# A Nanobody on Phosphopantetheine Adenylyltransferase: A Case Study in Recognition

Near the start of the target chain, a lysine carries its positive charge beside a patch of greasy side chains. The target is phosphopantetheine adenylyltransferase from Lactobacillaceae, an enzyme of coenzyme A biosynthesis. The binder is a nanobody, a single antibody domain that reaches its target through three loops, CDR1 to CDR3. Both chains are numbered sequentially from their first residue. Structures and outcomes alike come from computation: modelled interfaces, not laboratory measurements, lie behind every statement about binding here.

Target sequence: MTKAVFPGSFDPLTNGHLDIINRASRLFDHLVVVVGYNNQKKSWIDVNKRVDLIQRSVDRLTNVSVLSTTGLIVDLMEQIDAQVIIRGVRNTNDFDAEKSLANFNRQLGSDIDTVLIPTTTNFESLSSTRVRELYHFKKSVKNYVPQPVFDFINEKRGLDEK

Starting binder sequence: QVQLQESGGGLEQPGGSLRLSCATSGVISYIERMGWYRQAPGKQRELVATFYQGKPSEYADFVEGRFTISRDNAKNTVYLQMNGLRPEDTAVYYCHAEIWSNSRNKLEDYWGQGTQVTVSS

Backbone model:
């Protein structure tokens, strides 16, 4: 039985993230989406809301769970008996950064490996930052985020523009 | 504040049946294990049946095929169908879960208050 984790800030979850989740959920017996956060930094969406939105976006995937943590991913993985870290890569800069992080995590937990999944071409320029920019410039985020995230962002926009 | 609430206990005759339920409430992040333990008077609490990551993983030997654990995936509710009840099944039955605490960064054990099952001799 193999359990993988997919860590990220997911501020917000994007359709690029959801694509990786769907693909990884078919490769492993269980996938845990892990919202990492730092209490000392402001986020765009509260962490509890991010967890809720992700859960609603993946609820039809019976082998996917969602949680959050402020701690090291390797400590979480030891406690829940997870063996693999999943990361998406969009480009060579992503690859270099993820290779460095994977080496760091392997030093902390010797039985942990990282699997890098290349994003599909249509998601290579999609990021949470791009979604936040579209919101800032009052542009629609439809087609960039899952429906629960879209509904939340529109409700937020309606309240802000009142 | 995760809470577990058992229901379905009661008095039954030998050979009878009961169905226990355990509902969870509060913020639920990730459930590692969920299931049932029991404690008879003067005895230690013992495993009855448990799920691991949503799959049935263990039944105690004394169950002998008489009990079935099941889950309502939509509601995080776990059931114990108890058939062929015997006087030695008399005990308080506890719901148990291991759930990740987002705020404390650890798996924590949660217990219900228990429901009494009594099988007449």
């Amino acid at each position: 039985m193999t359990k993988a984790v997919f860590p990220g800030s997911f501020d917000p979850l994007t359709n690029g993230h959801l694509d990786i989740i769907n693909r990884a959920s078919r490769l492993f017996d269980h996938l845990v989406v892990v919202v990492g956060y730092n209490n000392q930094k402001k986020s765009w969406i509260d962490v509890n809301k991010r967890v809720d939105l992700i859960q609603r976006s993946v609820d039809r995937l019976t082998n996917v769970s969602v949680l959050s943590t402020t701690g090291l991913i390797v400590d979480l993985m030891e406690q829940i008996d997870a063996q693999v870290i999943i990361r998406g890569v969009r480009n060579t800069n992503d690859f270099d950064a993820e290779k460095s992080l994977a080496n760091f995590n392997r030093q902390l937990g010797s039985d942990i490996d990282t699997v890098l999944i290349p994003t599909t071409t249509n998601f290579e320029s999609l990021s949470s930052t791009r979604v936040r920019e579209l919101y800032h410039f009052k542009k629609s985020v439809k087609n960039y985020v899952p429906q629960p995230v879209f509904d939340f962002i529109n409700e937020k926009r309606g309240l802000d523009e009142k | 504040q995760v809470q577990l609430q058992e229901s379905g206990g009661g008095l039954e005759q030998p050979g009878g049946s009961l169905r226990l339920s355990c509902a969870t409430s509060g913020v639920i992040s990730y459930i590692e294990r969920m299931g049932w333990y029991r404690q008879a008077p003067g005895k230690q609490r013992e495993l009855v049946a448990t799920f691991y990551q949503g799959k049935p993983s263990e039944y105690a030997d004394f169950v002998e095929g008489r009990f079935t654990i099941s889950r309502d995936n939509a509601k995080n509710t776990v059931y114990l169908q108890m058939n062929g009840l015997r006087p030695e099944d008399t005990a308080v039955y506890y719901c148990h879960a291991e759930i990740w605490s987002n705020s404390r960064n650890k798996l924590e054990d949660y217990w219900g208050q228990g429901t009494q099952v009594t099988v007449s001799s």

The lysine is K3. In the starting model, binder residues Y30 and E32 (CDR1) engaged it, Y30 by an H-bond and E32 by a salt bridge, while Y30 also packed on target residues V32, S65, L67 and I80. CDR3 covered the neighbouring surface, with W100, N102, N105 and L107 reaching the stretch from L67 to Q79. This starting design was the first current lead.

## 1. Trial 1: L107G

The mutation L107G replaced a leucine in the binder's CDR3 with glycine. It ranked far lower and was predicted to destabilize the complex, so the current lead stayed in place. L107 had made a backbone H-bond to the target's Q79. The variant settled into no reliable pose, so its own contacts cannot be read. Glycine also has a backbone that could form such a bond, so the loss of side-chain bulk is a likelier cause, though the contacts do not prove it.

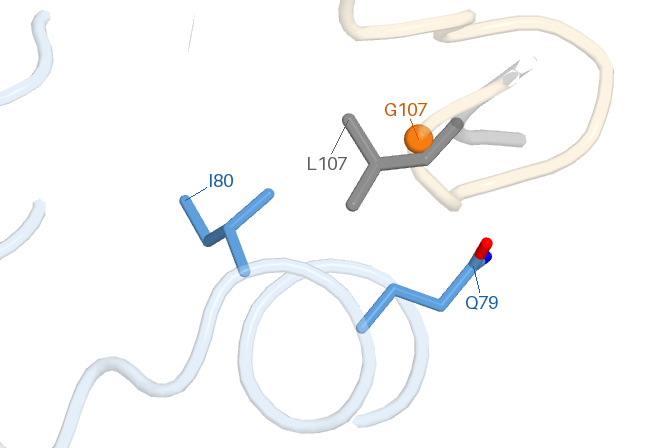
Close-up of L107G laid onto the earlier design's pose, with the old side chain gray, the new one orange and target residues Q79 and I80 blue. Only one of the repeated predictions is pictured each time, with dashes for its possible hydrogen bonds; the text follows the consensus of the predictions, so the two can differ.

## 2. Trial 2: W100S

W100S exchanged a CDR3 tryptophan for serine. The variant was predicted to destabilize the complex and ranked far lower; the current lead was kept. W100 had packed on L67, L76 and Q79 of the target, and its side chain had H-bonded to the backbone of S68. With serine, the model offered no trustworthy placement. Serine is probably too small to cover the surface that the tryptophan had filled.

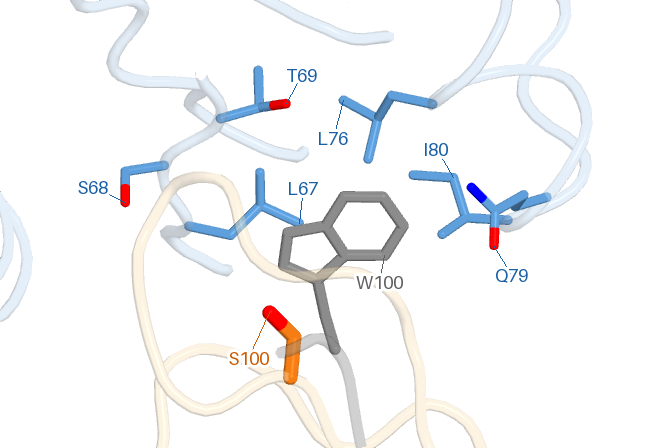
Close-up of W100S laid onto the earlier design's pose, with target residues L67, S68, T69, L76, Q79 and I80.

## 3. Trial 3: W100V

At the same CDR3 position, W100V introduced valine. Far lower in rank than the current lead, it was not carried forward. The contacts at stake were again the packing on L67, L76 and Q79 and the H-bond to the backbone of S68, and again no dependable pose emerged. Valine is greasy, as much of this surface is, so greasiness alone did not suffice. The likely shortfall is size, together with the lost ability to H-bond through the side chain.

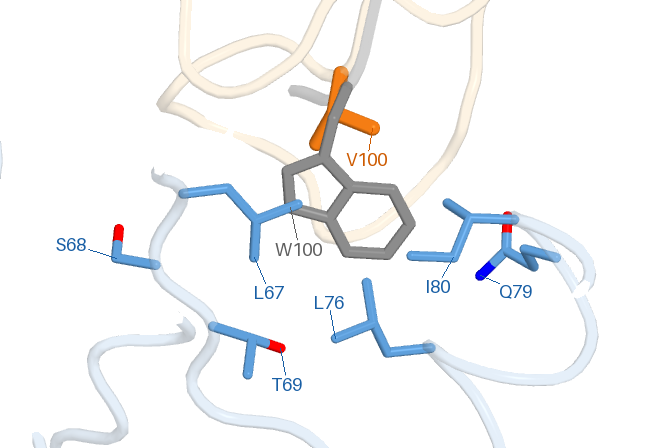
Close-up of W100V laid onto the earlier design's pose, with target residues L67, S68, T69, L76, Q79 and I80.

## 4. Trial 4: E32N

In CDR1, E32N turned a negatively charged glutamate into a neutral asparagine. This mutation ranked higher, was predicted to stabilize the complex and became the current lead. E32 had held the target's K3 through a salt bridge; N32 held it through an H-bond and also packed on I80. An uncharged side chain may sit more comfortably against that greasy isoleucine while still satisfying the lysine.

Changes appeared nearby too. In CDR2, K55 gained a salt bridge with the target's D81 and packed on it, and Q53 exchanged its packing on K3 for a backbone H-bond to the same residue. The backbone H-bond from N105 to Q79 was lost.

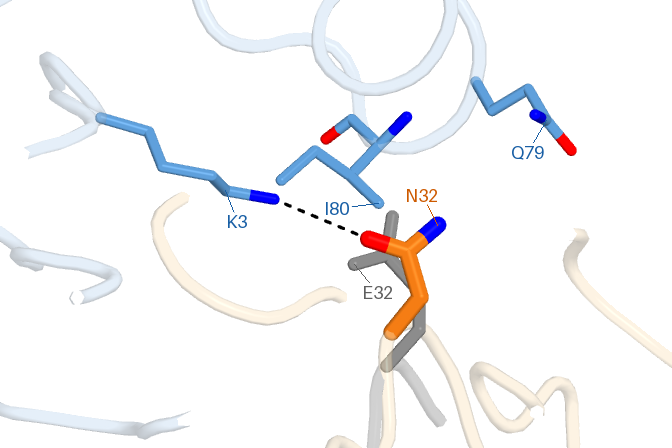
Close-up of E32N, with target residues K3, Q79 and I80.

## 5. Trial 5: S57T

S57T added a methyl group to a CDR2 side chain. It ranked about level with the current lead, which was retained. Neither S57 nor T57 had a steady contact with the target, which fits the flat result. The backbone H-bond from N105 to Q79 reappeared in this model, but without any visible benefit in rank.

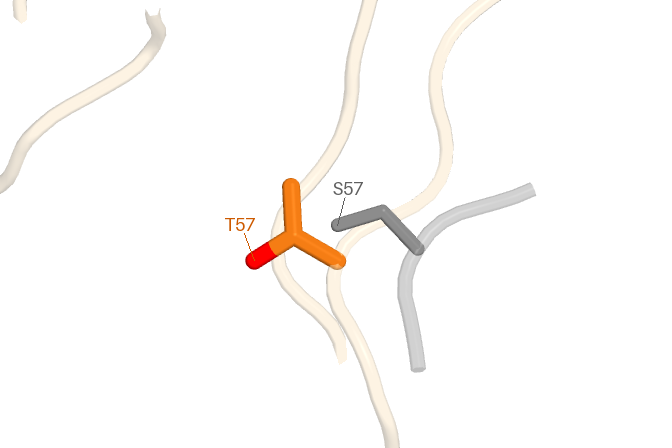
Close-up of S57T, with no target residue close enough to be drawn.

## 6. Trial 6: E108L

Near the end of CDR3, E108L replaced a charged glutamate with a greasy leucine. The prediction was essentially unchanged, and the current lead stayed. Despite the large shift in chemistry, neither side chain made a steady contact with the target. The position probably lies too far from the interface for its character to matter much.

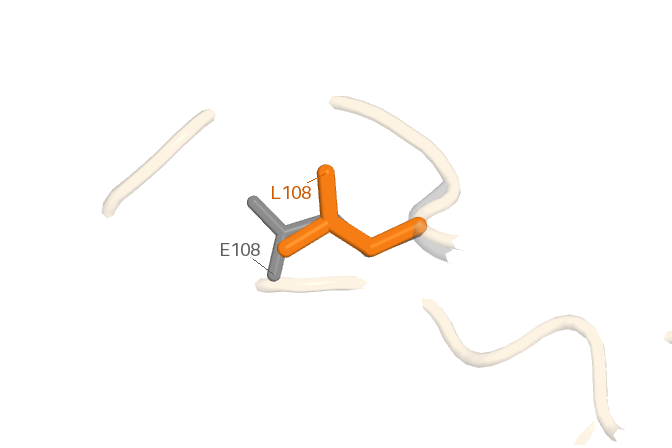
Close-up of E108L, with no target residue close enough to be drawn.

## 7. Trial 7: Y30L, W100Y and N102W

Three mutations came together here: Y30L in CDR1, and W100Y and N102W in CDR3. The combination ranked far lower and was predicted to destabilize the complex, leaving the current lead unchanged. Y30 had H-bonded to K3 and packed on V32, S65, L67 and I80. W100 had covered L67, L76 and Q79 and bonded to the backbone of S68, which N102 also bonded and packed against. No reliable pose replaced these contacts. The loss of polar groups at positions 30 and 102 may have contributed, but the trial cannot separate the three.

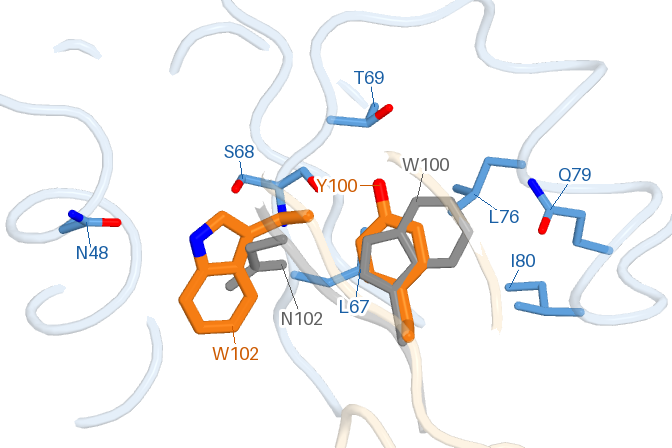
Close-up of W100Y and N102W laid onto the earlier design's pose, with target residues N48, L67, S68, T69, L76, Q79 and I80.

## 8. Trial 8: Y30K, K55P and P56E

This trial combined Y30K in CDR1 with K55P and P56E in CDR2. Predicted to destabilize the complex, the variant ranked far lower and was set aside. Y30 had joined K3 to the greasy patch, K55 had paired with the oppositely charged D81, and P56 had packed on the target's M1. The new contacts could not be placed with confidence. One plausible problem is charge: K30 would bring a second positive group towards K3, while P55 could not pair with D81. The individual shares remain unknown.

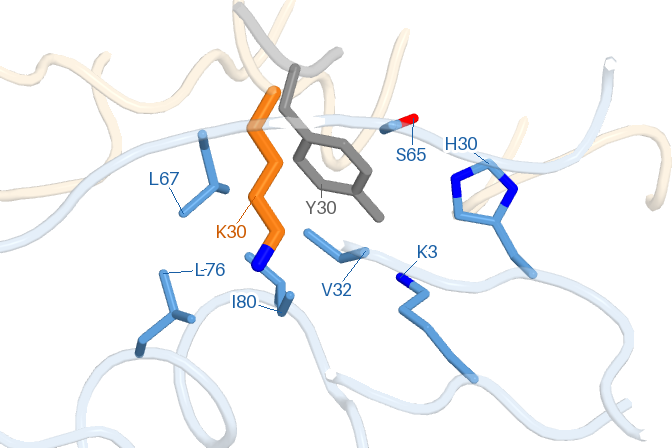
Close-up of Y30K laid onto the earlier design's pose, with target residues K3, H30, V32, S65, L67, L76 and I80.

## 9. Trial 9: S29P, Y30F and P56W

S29P and Y30F altered CDR1, while P56W altered CDR2. Together they ranked far lower, and the current lead held its place. S29 had only a marginal contact with V66, whereas Y30 bonded to K3 and packed on four other residues, and P56 lay against M1. Again the model gave no dependable arrangement. Phenylalanine keeps the aromatic ring of tyrosine but lacks the hydroxyl, so a lost polar contact with K3 is one possible factor among the three changes.

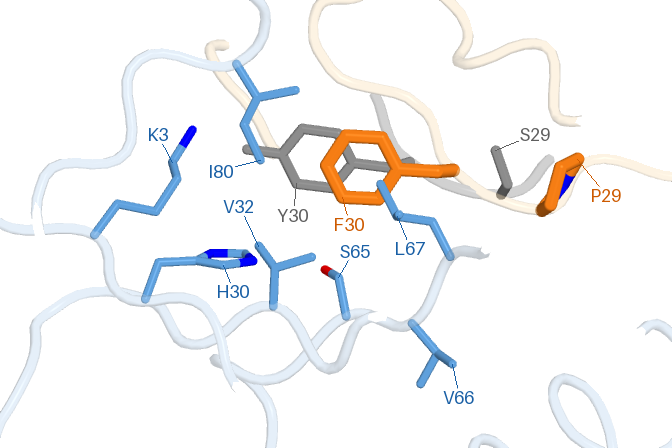
Close-up of Y30F and S29P, with target residues K3, H30, V32, S65, V66, L67 and I80.

## 10. Trial 10: W100H, N102V and L107T

All three mutations, W100H, N102V and L107T, fell in CDR3. The variant was predicted to destabilize the complex, ranking far lower, and was not adopted. W100 and N102 had both engaged S68, with W100 also spread over L67, L76 and Q79; L107 had held Q79 through its backbone and packed on Q79 and I80. None of this could be traced in a confident new pose. Histidine is aromatic but smaller than tryptophan, which may have cost some coverage, though the blame cannot be divided.

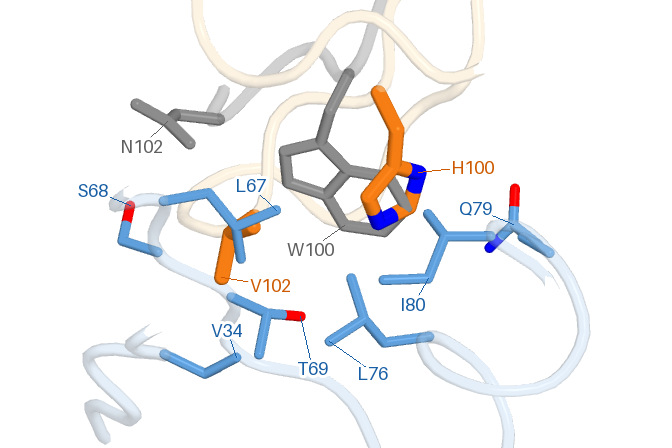
Close-up of W100H and N102V laid onto the earlier design's pose, with target residues V34, L67, S68, T69, L76, Q79 and I80.

## 11. Trial 11: K55H

K55H swapped a CDR2 lysine for histidine. It ranked about the same as the current lead and was not carried forward. K55 had packed on D81 and formed a salt bridge with it; H55 instead packed on the target's V47, in a different overall pose. Because the binder had moved, this is not a clean test of the salt bridge. The new arrangement may simply have offset what the old one lost.

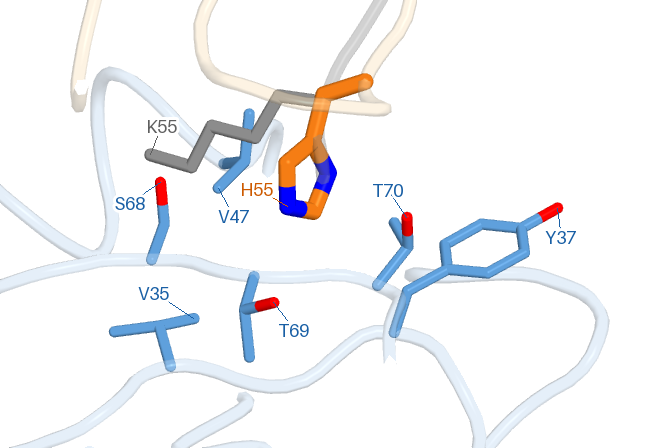
Close-up of K55H, with the old binder laid onto the new pose and target residues V35, Y37, V47, S68, T69 and T70.

## 12. Trial 12: L107V

L107V trimmed a CDR3 leucine to the slightly smaller valine. No clear change in rank followed, and the current lead remained. The backbone H-bond to Q79 survived, as did packing on Q79, while the contact with I80 dropped away. Valine probably retains enough greasy bulk to serve here, unlike the glycine tried earlier.

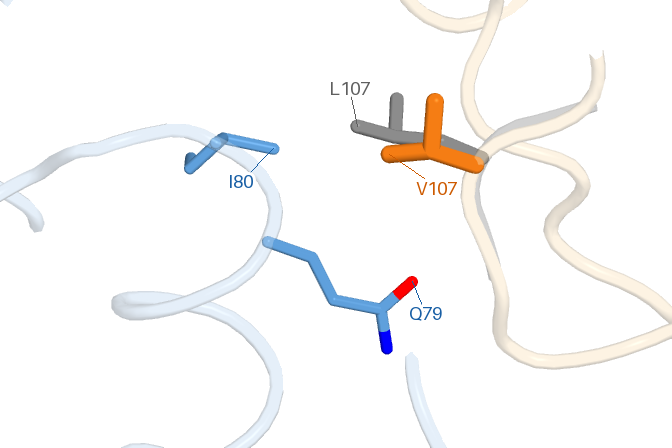
Close-up of L107V, with target residues Q79 and I80.

## 13. Trial 13: R33K, Y52N and S101D

One mutation fell in each loop: R33K in CDR1, Y52N in CDR2 and S101D in CDR3. The set ranked higher, was predicted to stabilize the complex and became the current lead. None of the three positions had a steady target contact before or after. The one recorded gain was an H-bond from K55 to the target's Q83. The contacts do not explain how the mutations produced it, or which of them mattered.

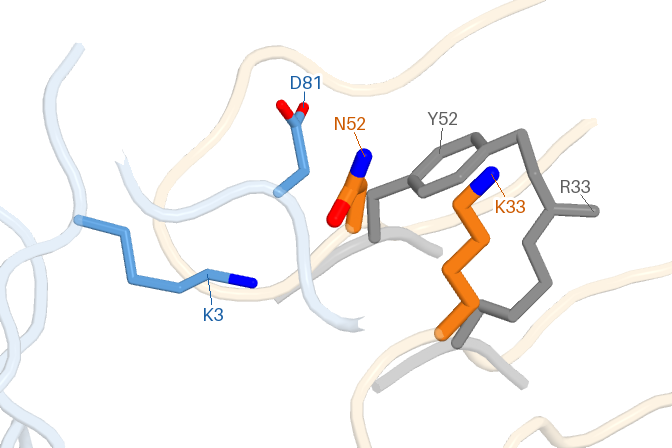
Close-up of Y52N and R33K, with target residues K3 and D81.

## 14. Trial 14: I28T

I28T, at the start of CDR1, replaced a greasy isoleucine with the more polar threonine. Predicted to stabilize the complex, it ranked higher and was adopted as the current lead. Neither side chain steadily touched the target. Elsewhere, N52 gained an H-bond to K3, consistent with a benefit, but how residue 28 influenced it is not visible in the contacts.

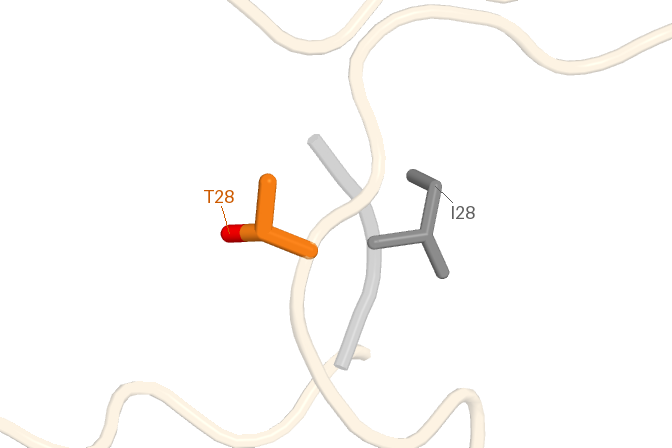
Close-up of I28T, with no target residue close enough to be drawn.

## 15. Trial 15: N32R

N32R returned to CDR1, putting a large, positively charged arginine where asparagine had been. It ranked far lower, was predicted to destabilize the complex and was rejected. N32 had bonded to K3 and packed on I80; R32 made only marginal contacts with Q79, I80 and D81. In CDR3, N105 and L107 lost their backbone H-bonds to Q79, and L107 no longer packed on I80. Repulsion between arginine and the like-charged K3 is a reasonable explanation.

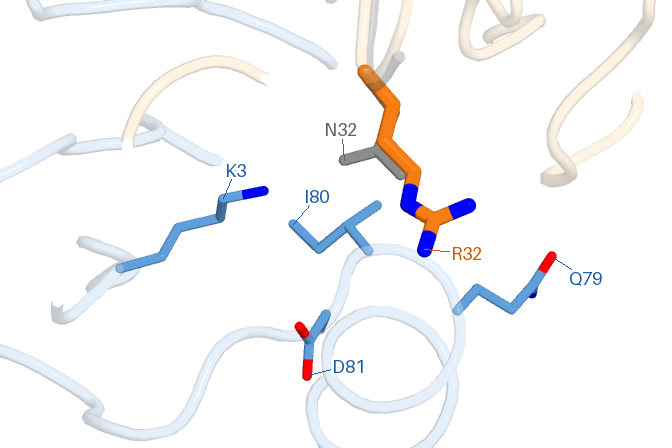
Close-up of N32R, with target residues K3, Q79, I80 and D81.

## The final design

The best design overall was the lead from Trial 14, carrying E32N, R33K, Y52N, S101D and I28T. It ranked far higher than the starting binder, with a confidently predicted interface.

Final binder sequence: QVQLQESGGGLEQPGGSLRLSCATSGVTSYINKMGWYRQAPGKQRELVATFNQGKPSEYADFVEGRFTISRDNAKNTVYLQMNGLRPEDTAVYYCHAEIWDNSRNKLEDYWGQGTQVTVSS

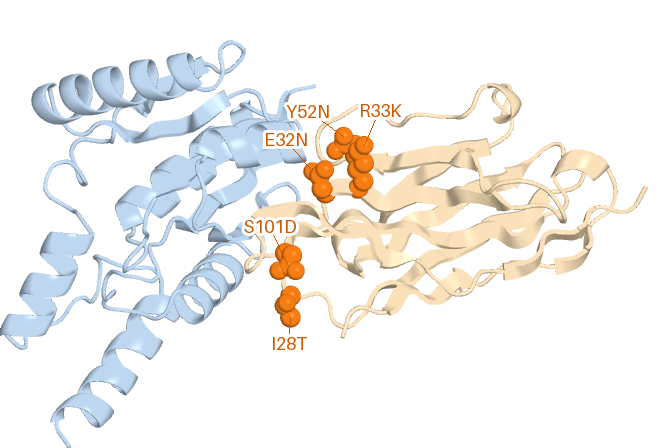
The whole final complex, with the target pale blue, the binder pale orange and the side chains that differ from the start shown as orange spheres.

## What this target wants from a binder

The predictions favor meeting K3 with neutral, polar groups. At binder position 32, asparagine ranked above glutamate, and arginine fell far below asparagine, so added positive charge is best avoided there. Y30 and N52 also H-bond to K3 in the final model, as does the backbone of Q53. Y30 additionally covers V32, S65, L67 and I80, which makes an aromatic side chain with a polar group a sensible choice. Its replacements were tested only in groups, however, so its own importance is unproven.

Position 100 calls for a large aromatic side chain that can also H-bond. Tryptophan covers L67, L76 and Q79 and reaches the backbone of S68; serine and valine each ranked far lower on their own. Tyrosine and histidine appeared only alongside other mutations, so they remain open questions. Position 107 favors a greasy side chain of moderate size: valine matched leucine, but glycine did not.

Polar N102 and N105 suit the S68 to T70 stretch, although N102 was changed only in combinations and N105 never was. K55 complements D81 and can reach Q83, yet histidine's equal rank in another pose warns against calling that lysine essential. P56 packs on M1, but its separate contribution is unknown. Positions 57 and 108 tolerated the single changes tried. The gain from I28T, and from the three mutations of Trial 13, shows that residues without direct target contacts can still matter to the prediction.